# A nanobody against a bacterial response regulatory domain

A helical tryptophan, with a leucine and a methionine close by, is the landmark of this site on the target, a bacterial response regulatory domain-containing protein.

Target sequence: MTTALIVEDSLTDRNLLTSYLQKAGMTVKTAQSCEEALNIIQQMSLDVVFLDVVLPGQSGFEFCRDLKTNEDTRAIPIIICSTKDTEADKLWGSMLGADAYLTKPVDQQLLTQTVEQLIP

Starting nanobody: EVQLVESGGGLVQPGRSLTLSCAASGFTSSGVIMGWYRQAPGKQRELVAAILEGRTKYADSVKGRFTISRDNAKNSIYLQMNSLRPEDTALYYCAIVPEVRYGNSPPEPYMYWGQGTQVTVSS

In silico complex, binder last:
Amino acid sequence: MTTALIVEDSLTDRNLLTSYLQKAGMTVKTAQSCEEALNIIQQMSLDVVFLDVVLPGQSGFEFCRDLKTNEDTRAIPIIICSTKDTEADKLWGSMLGADAYLTKPVDQQLLTQTVEQLIP
Amino acid sequence: EVQLVESGGGLVQPGRSLTLSCAASGFTSSGVIMGWYRQAPGKQRELVAAILEGRTKYADSVKGRFTISRDNAKNSIYLQMNSLRPEDTALYYCAIVPEVRYGNSPPEPYMYWGQGTQVTVSS
């Protein structure tokens, strides 16, 4: 059973991503902040994290850096999913260790392809 | 004021090597991405290589042939270009990509650019 965590404070965006991932056969957990997400990550195994950059409190880029520098969490695939779509934003995501970057509005076909590439 | 000065471009034959240099001044943050971009005539500017605190990223077309490095003492980055091909012909730009902050910072990141140094690979 494949489990995804969505870290996103927008109800609309959480619901859309949840729907797409459930149709792809995944169990979905959600968090509205990086702190809530960390609690979930510490309590269960996750196969992928979808992470928005703009979050209350800690930014998604900072959270991605933290997860990728910690030995206990660095193996978890991270997909940044954000309205921030400049070349600079995408380069920062990549350099901080994100495994993929999806621009909102999220395309369901591209999402499915991305998940299949990251989770065999 | 951020200033970026590229050097080392020139005309070379296919299969030869060049080293590009970029000296930076006017920035005070050690937590920025520095990199090389290139633009051939009529094409979009593309990333060639980037470096952040020992982490590197390369365009697929240059992997194994180009190497980016950074000299903190000189506040400079370099691009070693080996096995040059005609398709590497372009104007090469040094760039700084500041840390993106959301909240009190501007919402969009932006990049600082040098004026570029021309690399031409031709028989």
């Amino acid at each position: 059973m494949t489990t995804a965590l969505i870290v996103e404070d927008s109800l609309t965006d959480r619901n859309l991503l949840t729907s797409y991932l459930q149709k792809a056969g995944m169990t979905v957990k959600t968090a509205q902040s990086c702190e809530e997400a960390l609690n979930i990550i510490q309590q269960m195994s996750l196969d992928v994290v979808f992470l928005d950059v703009v979050l209350p409190g800690q930014s998604g880029f900072e959270f991605c850096r933290d997860l990728k520098t910690n030995e206990d969490t660095r193996a978890i695939p991270i997909i940044i999913c954000s309205t921030k779509d400049t070349e600079a934003d995408k380069l920062w995501g990549s350099m901080l260790g994100a495994d993929a970057y999806l621009t909102k509005p999220v395309d369901q076909q591209l999402l499915t392809q991305t998940v299949e590439q990251l989770i065999p | 004021e951020v200033q970026l000065v590229e050097s080392g471009g020139g005309l070379v034959q296919p299969g030869r090597s060049l080293t590009l240099s970029c000296a930076a001044s006017g920035f005070t943050s050690s937590g920025v991405i520095m990199g090389w971009y290139r633009q051939a005539p009529g094409k979009q500017r593309e990333l060639v290589a980037a470096i952040l605190e020992g982490r590197t990223k390369y365009a697929d077309s240059v992997k194994g042939r180009f190497t980016i490095s950074r000299d903190n003492a000189k506040n400079s980055i370099y691009l070693q270009m080996n096995s040059l091909r005609p398709e590497d012909t372009a104007l090469y730009y040094c760039a700084i990509v500041p840390e993106v902050r959301y909240g009190n910072s501007p919402p969009e990141p932006y990049m600082y650019w040098g004026q570029g140094t021309q690399v031409t690979v031709s028989s």

All structures and effects on binding described here are computed, not measured. Numbering runs sequentially along each chain and follows no antibody scheme.

The starting nanobody covers target Leu91, Trp92 and Met95 with CDR1 and CDR2, while CDR3 extends to target Phe61 and Lys84. Substitutions are always in the nanobody, and each step is compared with the baseline, the best design so far.

## 1. Leu52Val and Tyr102Phe

Leu52 in CDR2 rests on target Trp92 and Met95. Tyr102 in CDR3 lies against target Val53, Phe61 and Lys84 and hydrogen-bonds to Asp89. In this variant, predicted recognition of the target is poorer.

Val52 keeps both partners, but Phe102 now meets target Phe61, Glu62 and Arg65. Losing the hydroxyl may release the ring from Asp89, though the shorter valine could also contribute.

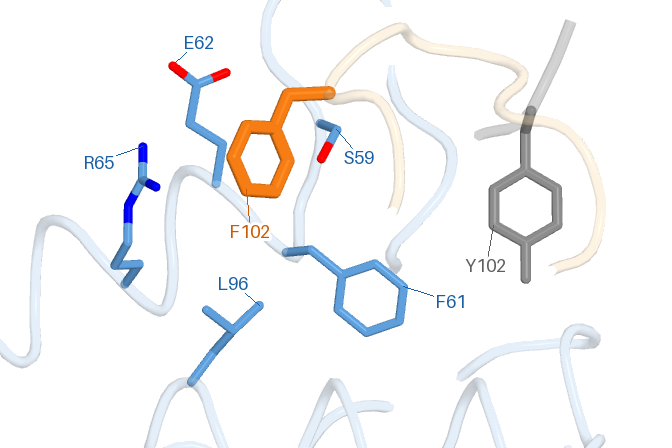
Tyr102Phe near target Phe61, Glu62 and Arg65, with the old binder laid onto the new pose (old side chain gray, new orange, target residues blue). Dashes in these pictures mark polar contacts in a single prediction; a bond that most other predictions lack is treated as absent in the text.

## 2. Glu99Ile and Met111Phe

In CDR3, Glu99 touches target Trp92 and sits near the like charge of Glu62, while Met111 grazes target Ala88. Once both substitutions are made, the modelled interaction stays about at the baseline.

Ile99 contacts target Phe61 and Trp92, and Phe111 reaches target Glu87, Ala88 and Leu91. The extra packing brings no evident benefit, and neither is kept.

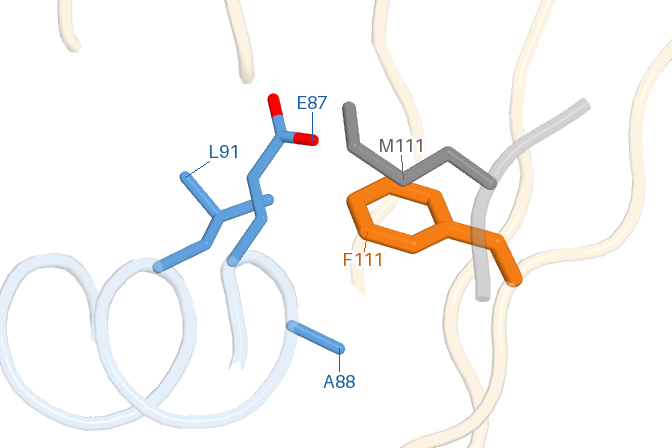
Met111Phe beside target Glu87, Ala88 and Leu91.

## 3. Ile33Val and Tyr102Arg

Ile33 in CDR1 sits against target Leu91, Trp92 and Met95, and Tyr102 bonds to target Asp89. The prediction is that this pair probably makes a worse binder.

Val33 keeps the same neighbors with one carbon less, and Arg102 finds no stable partner. Looser packing or the loss of the aromatic ring could be responsible.

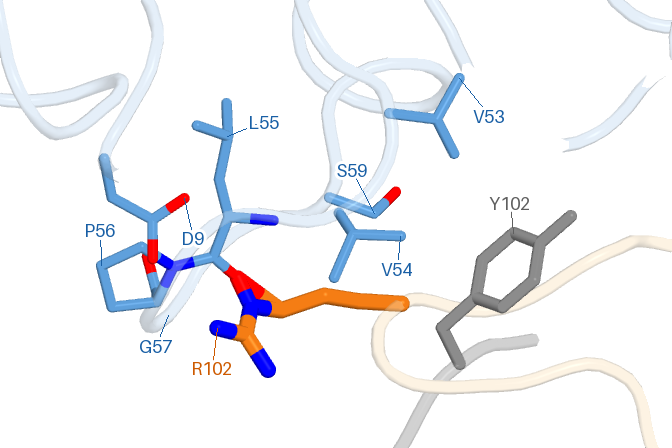
Tyr102Arg near target Val53 through Gly57 and Ser59.

## 4. Ile33Trp and Pro107Tyr

Ile33 occupies the patch around target Trp92, while Pro107 in CDR3 just brushes target Lys84. In this variant, predicted recognition is far poorer.

No reliable bound arrangement emerges, so there are no new contacts to read. An indole may be too large for the isoleucine's place, and removing a proline may loosen CDR3.

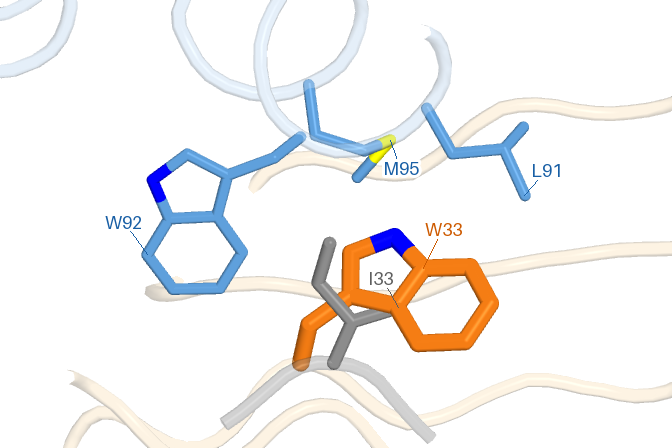
Ile33Trp with target Leu91, Trp92 and Met95.

## 5. Gly31Ser and Arg55Ile

Gly31 in CDR1 skims target Trp92. Arg55 in CDR2 lies along target Met95 and hydrogen-bonds to its backbone. With both replaced, the computed interaction is essentially preserved, and the baseline stands.

Ser31 makes only glancing contact with target Arg65 and Trp92, as does Ile55 with target Met95. The arginine's hydrogen bond appears dispensable here.

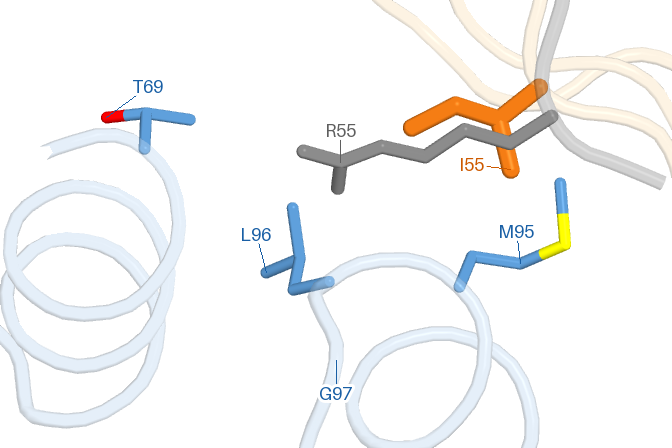
Arg55Ile near target Thr69, Met95, Leu96 and Gly97.

## 6. Gly31Met, Ile33Leu and Lys57Gly

Gly31 and Ile33 face the patch around target Trp92. Lys57 in CDR2 hydrogen-bonds to target Ser94 and leans on Met95. This combination is expected to bind far worse.

The nanobody cannot be placed with confidence, leaving the cause open. Leucine branches differently from isoleucine and may fit poorly, while glycine removes the lysine's entire side chain.

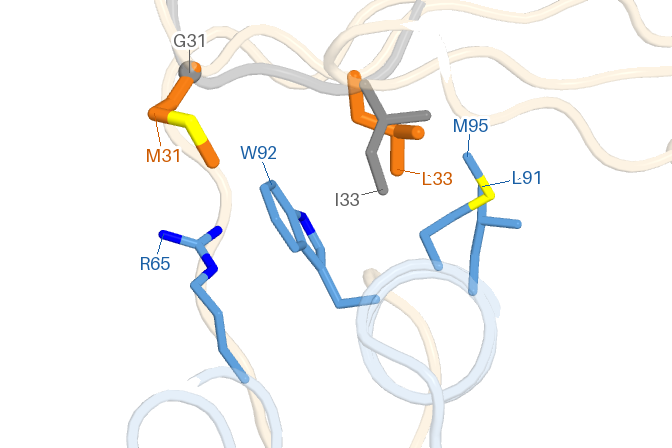
Ile33Leu and Gly31Met near target Arg65, Leu91, Trp92 and Met95, with the variant laid onto the earlier design's pose.

## 7. Gly31Arg and Val97Ile

Gly31 hardly reaches target Trp92, and Val97 in CDR3 rests on target Ala88. In this variant, predicted recognition is better, and both substitutions enter the baseline.

Ile97 retains that contact and adds a backbone hydrogen bond to target Trp92, while Leu52 gains target Leu96. Arg31 lies near the like charge of target Arg65, so the isoleucine seems the likelier contributor, although it is not tested alone.

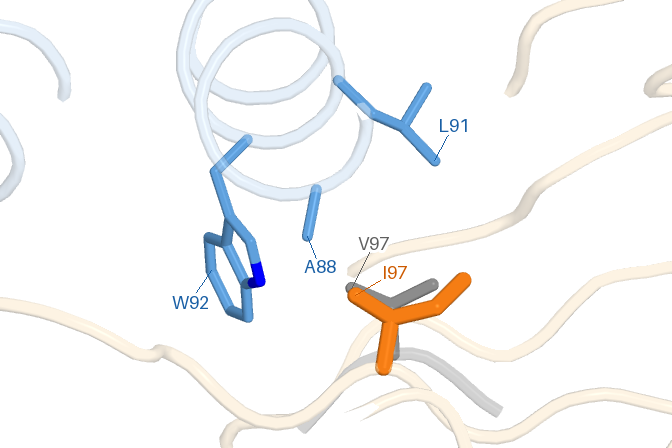
Val97Ile beside target Ala88, Leu91 and Trp92.

## 8. Glu53Asp, Ile97Val and Pro98Gly

Glu53 in CDR2 forms a salt bridge with target Arg65. Ile97 touches target Ala88, and both it and Pro98 make backbone hydrogen bonds to target Trp92. Once these substitutions are made, the modelled interaction is undermined.

The salt bridge and both hydrogen bonds survive, so the contacts do not explain the loss. Glycine may make the loop costlier to order.

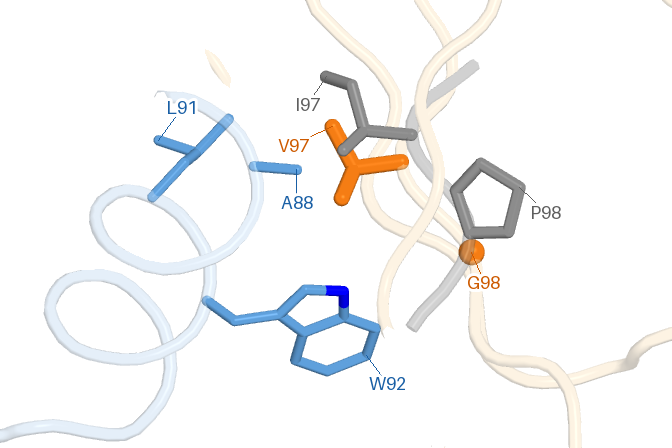
Ile97Val and Pro98Gly beside target Ala88, Leu91 and Trp92.

## 9. Arg55Gln, Glu99Met and Tyr102Asp

In this baseline, Arg55 only skirts the region around target Met95, Glu99 remains on target Trp92 near Glu62, and Tyr102 merely grazes target Ser59. The change is predicted to be roughly neutral and is not kept.

Met99 contacts target Phe61 and Trp92, Gln55 stays peripheral, and Asp102 has no lasting partner. The tyrosine, already loosely engaged, perhaps has little to lose.

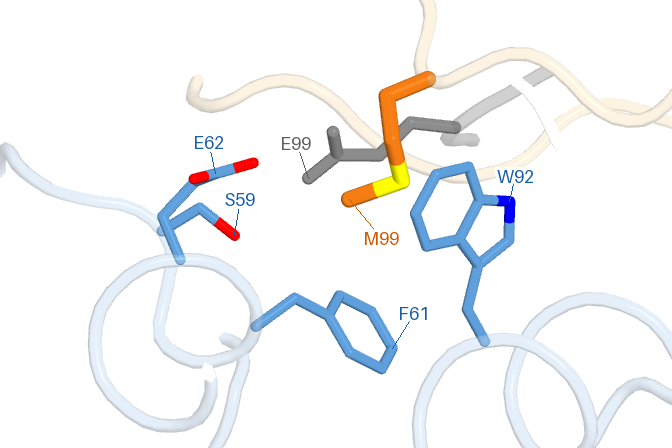
Glu99Met among target Ser59, Phe61, Glu62 and Trp92.

## 10. Glu99Tyr and Arg101His

Glu99 lies on target Trp92, whereas Arg101 in CDR3 has no consistent contact. In this variant, predicted recognition is intact but no better, so the baseline stays.

Tyr99 meets target Phe61 and Trp92, and His101 brushes target Glu62. Ile97 loses target Ala88, which may offset any gain.

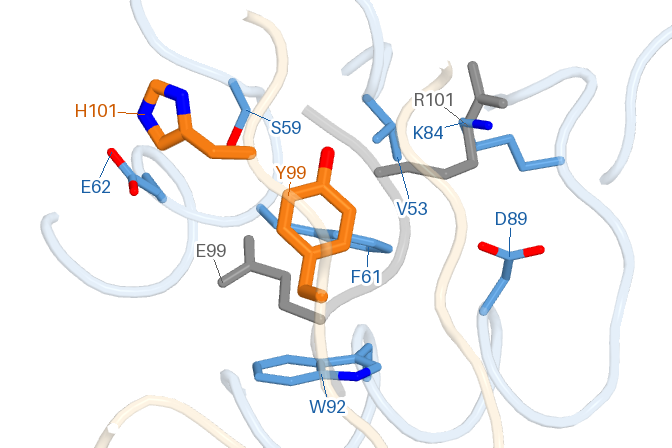
Glu99Tyr and Arg101His near target Phe61, Glu62 and Trp92.

## 11. Ile33Tyr and Pro109Ser

Ile33 contacts target Leu91, Trp92 and Met95, and Pro109 in CDR3 rests on target Thr86. With both replaced, the computed interaction is severely weakened.

The nanobody shifts: Tyr33 scarcely reaches the patch, Ser109 disengages, and Ile97 and Pro98 lose their backbone bonds to target Trp92. A large ring at position 33 plausibly forces the move, though the lost proline may share the blame.

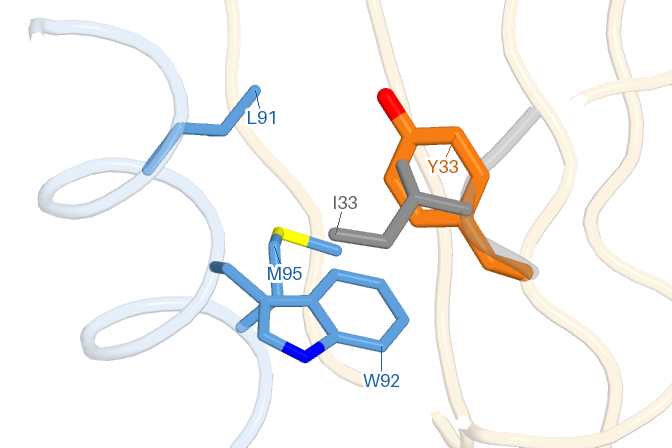
Ile33Tyr with target Leu91, Trp92 and Met95.

## 12. Arg31Met and Glu99Leu

Both old residues sit near like charges, Arg31 by target Arg65 and Glu99 by target Glu62. The resulting design is predicted to be a better binder and becomes the baseline.

Met31 lies against target Arg65 and Trp92, and Leu99 spans target Phe61 and Trp92. Trading repulsion for nonpolar contact probably helps. Yet variants with isoleucine, methionine or tyrosine at 99 are neutral, so the gain may depend on Met31 or on leucine's shape.

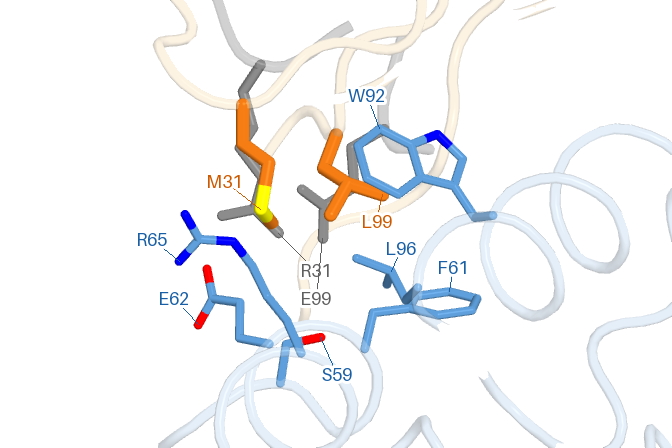
Arg31Met and Glu99Leu near target Phe61, Glu62, Arg65 and Trp92.

## 13. Pro98Glu, Pro106Asp and Met111Leu

Within CDR3, Pro98 now only grazes target Trp92, Pro106 skims target Val54 and Leu55, and Met111 rests on target Ala88. In this variant, predicted recognition is better, and all three are carried forward.

Asp106 contacts target Val54 and forms a salt bridge with target Lys84, while Glu98 remains marginal and Leu111 has no firm partner. The new charge pair is the most plausible explanation, though no variant isolates it.

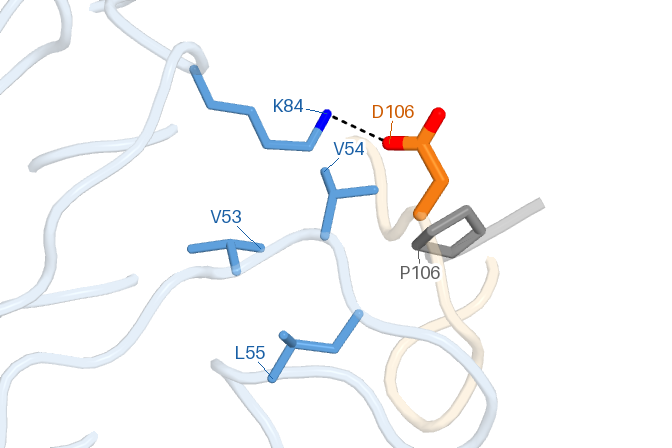
Pro106Asp beside target Val53, Val54, Leu55 and Lys84.

## 14. Ile97Val and Leu99Glu

Ile97 and Leu99 both press on target Trp92, and Leu99 also covers target Phe61. Once both revert to their starting residues, the modelled interaction is greatly undermined.

Val97 touches target Ala88 and Trp92, but Glu99 gives up target Phe61, and Leu52 loses target Trp92 and Leu96. A carboxylate and a smaller side chain together probably loosen the hydrophobic cluster.

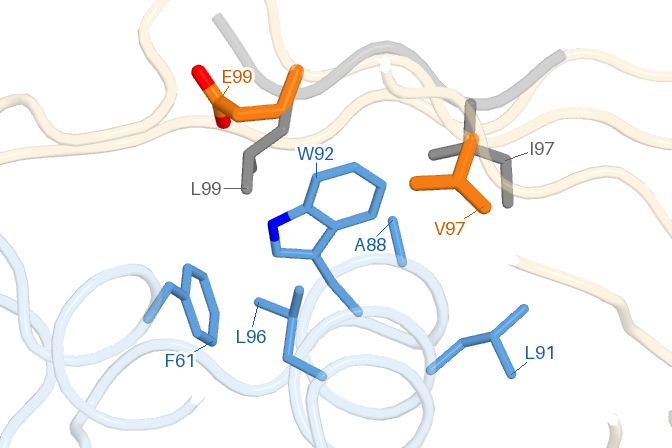
Ile97Val and Leu99Glu near target Phe61, Ala88, Trp92 and Leu96.

## 15. Ile33Val, Leu99Arg and Asp106Pro

Ile33 covers target Leu91, Trp92 and Met95, Leu99 spans target Phe61 and Trp92, and Asp106 pairs with target Lys84. This variant is expected to be a far worse binder.

Val33 and Arg99 keep those neighbors, and Arg99 even adds a salt bridge to target Asp89. However, Pro106 cannot pair with target Lys84, Leu52 leaves target Trp92, and Tyr102 loses target Ser59 and Glu62. These losses, perhaps with the cost of partly burying a charge, seem to outweigh the new bridge.

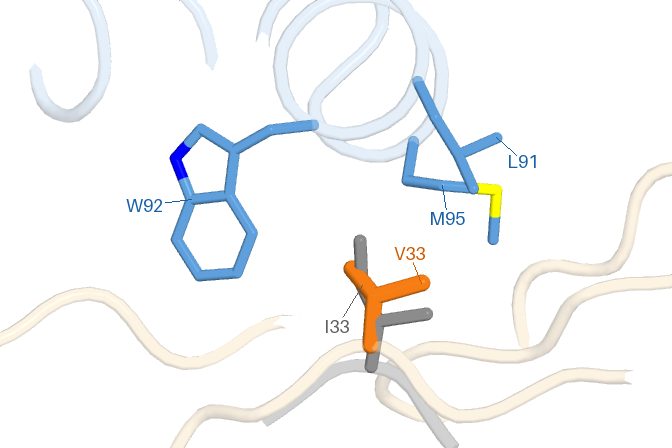
Ile33Val against target Leu91, Trp92 and Met95.

## What this target wants

The best design comes from step 13 and is predicted to bind far better than the start, with a confidently modelled interface. It carries Gly31Met, Val97Ile, Pro98Glu, Glu99Leu, Pro106Asp and Met111Leu.

Final nanobody: EVQLVESGGGLVQPGRSLTLSCAASGFTSSMVIMGWYRQAPGKQRELVAAILEGRTKYADSVKGRFTISRDNAKNSIYLQMNSLRPEDTALYYCAIIELVRYGNSDPEPYLYWGQGTQVTVSS

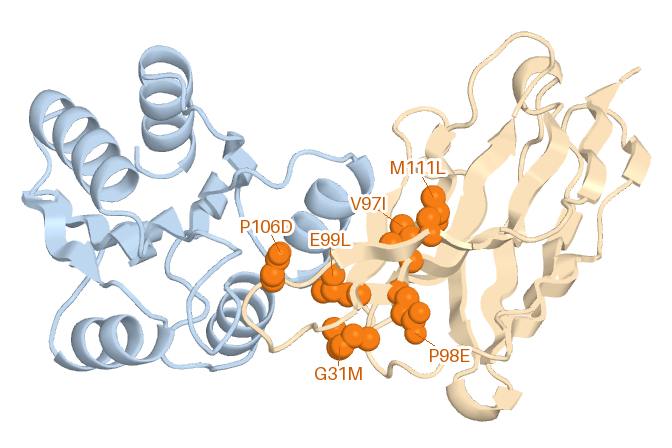
The final complex, with the target pale blue, the binder pale orange and side chains that differ from the start as orange spheres.

The predictions favor medium-sized nonpolar side chains around target Trp92, supplied by nanobody Met31, Ile33, Leu52, Ile97 and Leu99. Ile33 also covers target Leu91 and Met95, and Leu99 reaches target Phe61.

Around this core they favor complementary charges, with Glu53 facing target Arg65 and Asp106 facing target Lys84. In CDR3, Tyr102, Gly103 and Ser105 add backbone hydrogen bonds to the target loop at Leu55, Gly57 and Ser59.

Because substitutions always come in groups, single-position lessons remain inferences. Still, the predictions argue against a charge at nanobody position 99, against shortening Ile97, and above all against replacing Ile33, since every variant with a smaller, differently branched or aromatic residue there fares worse.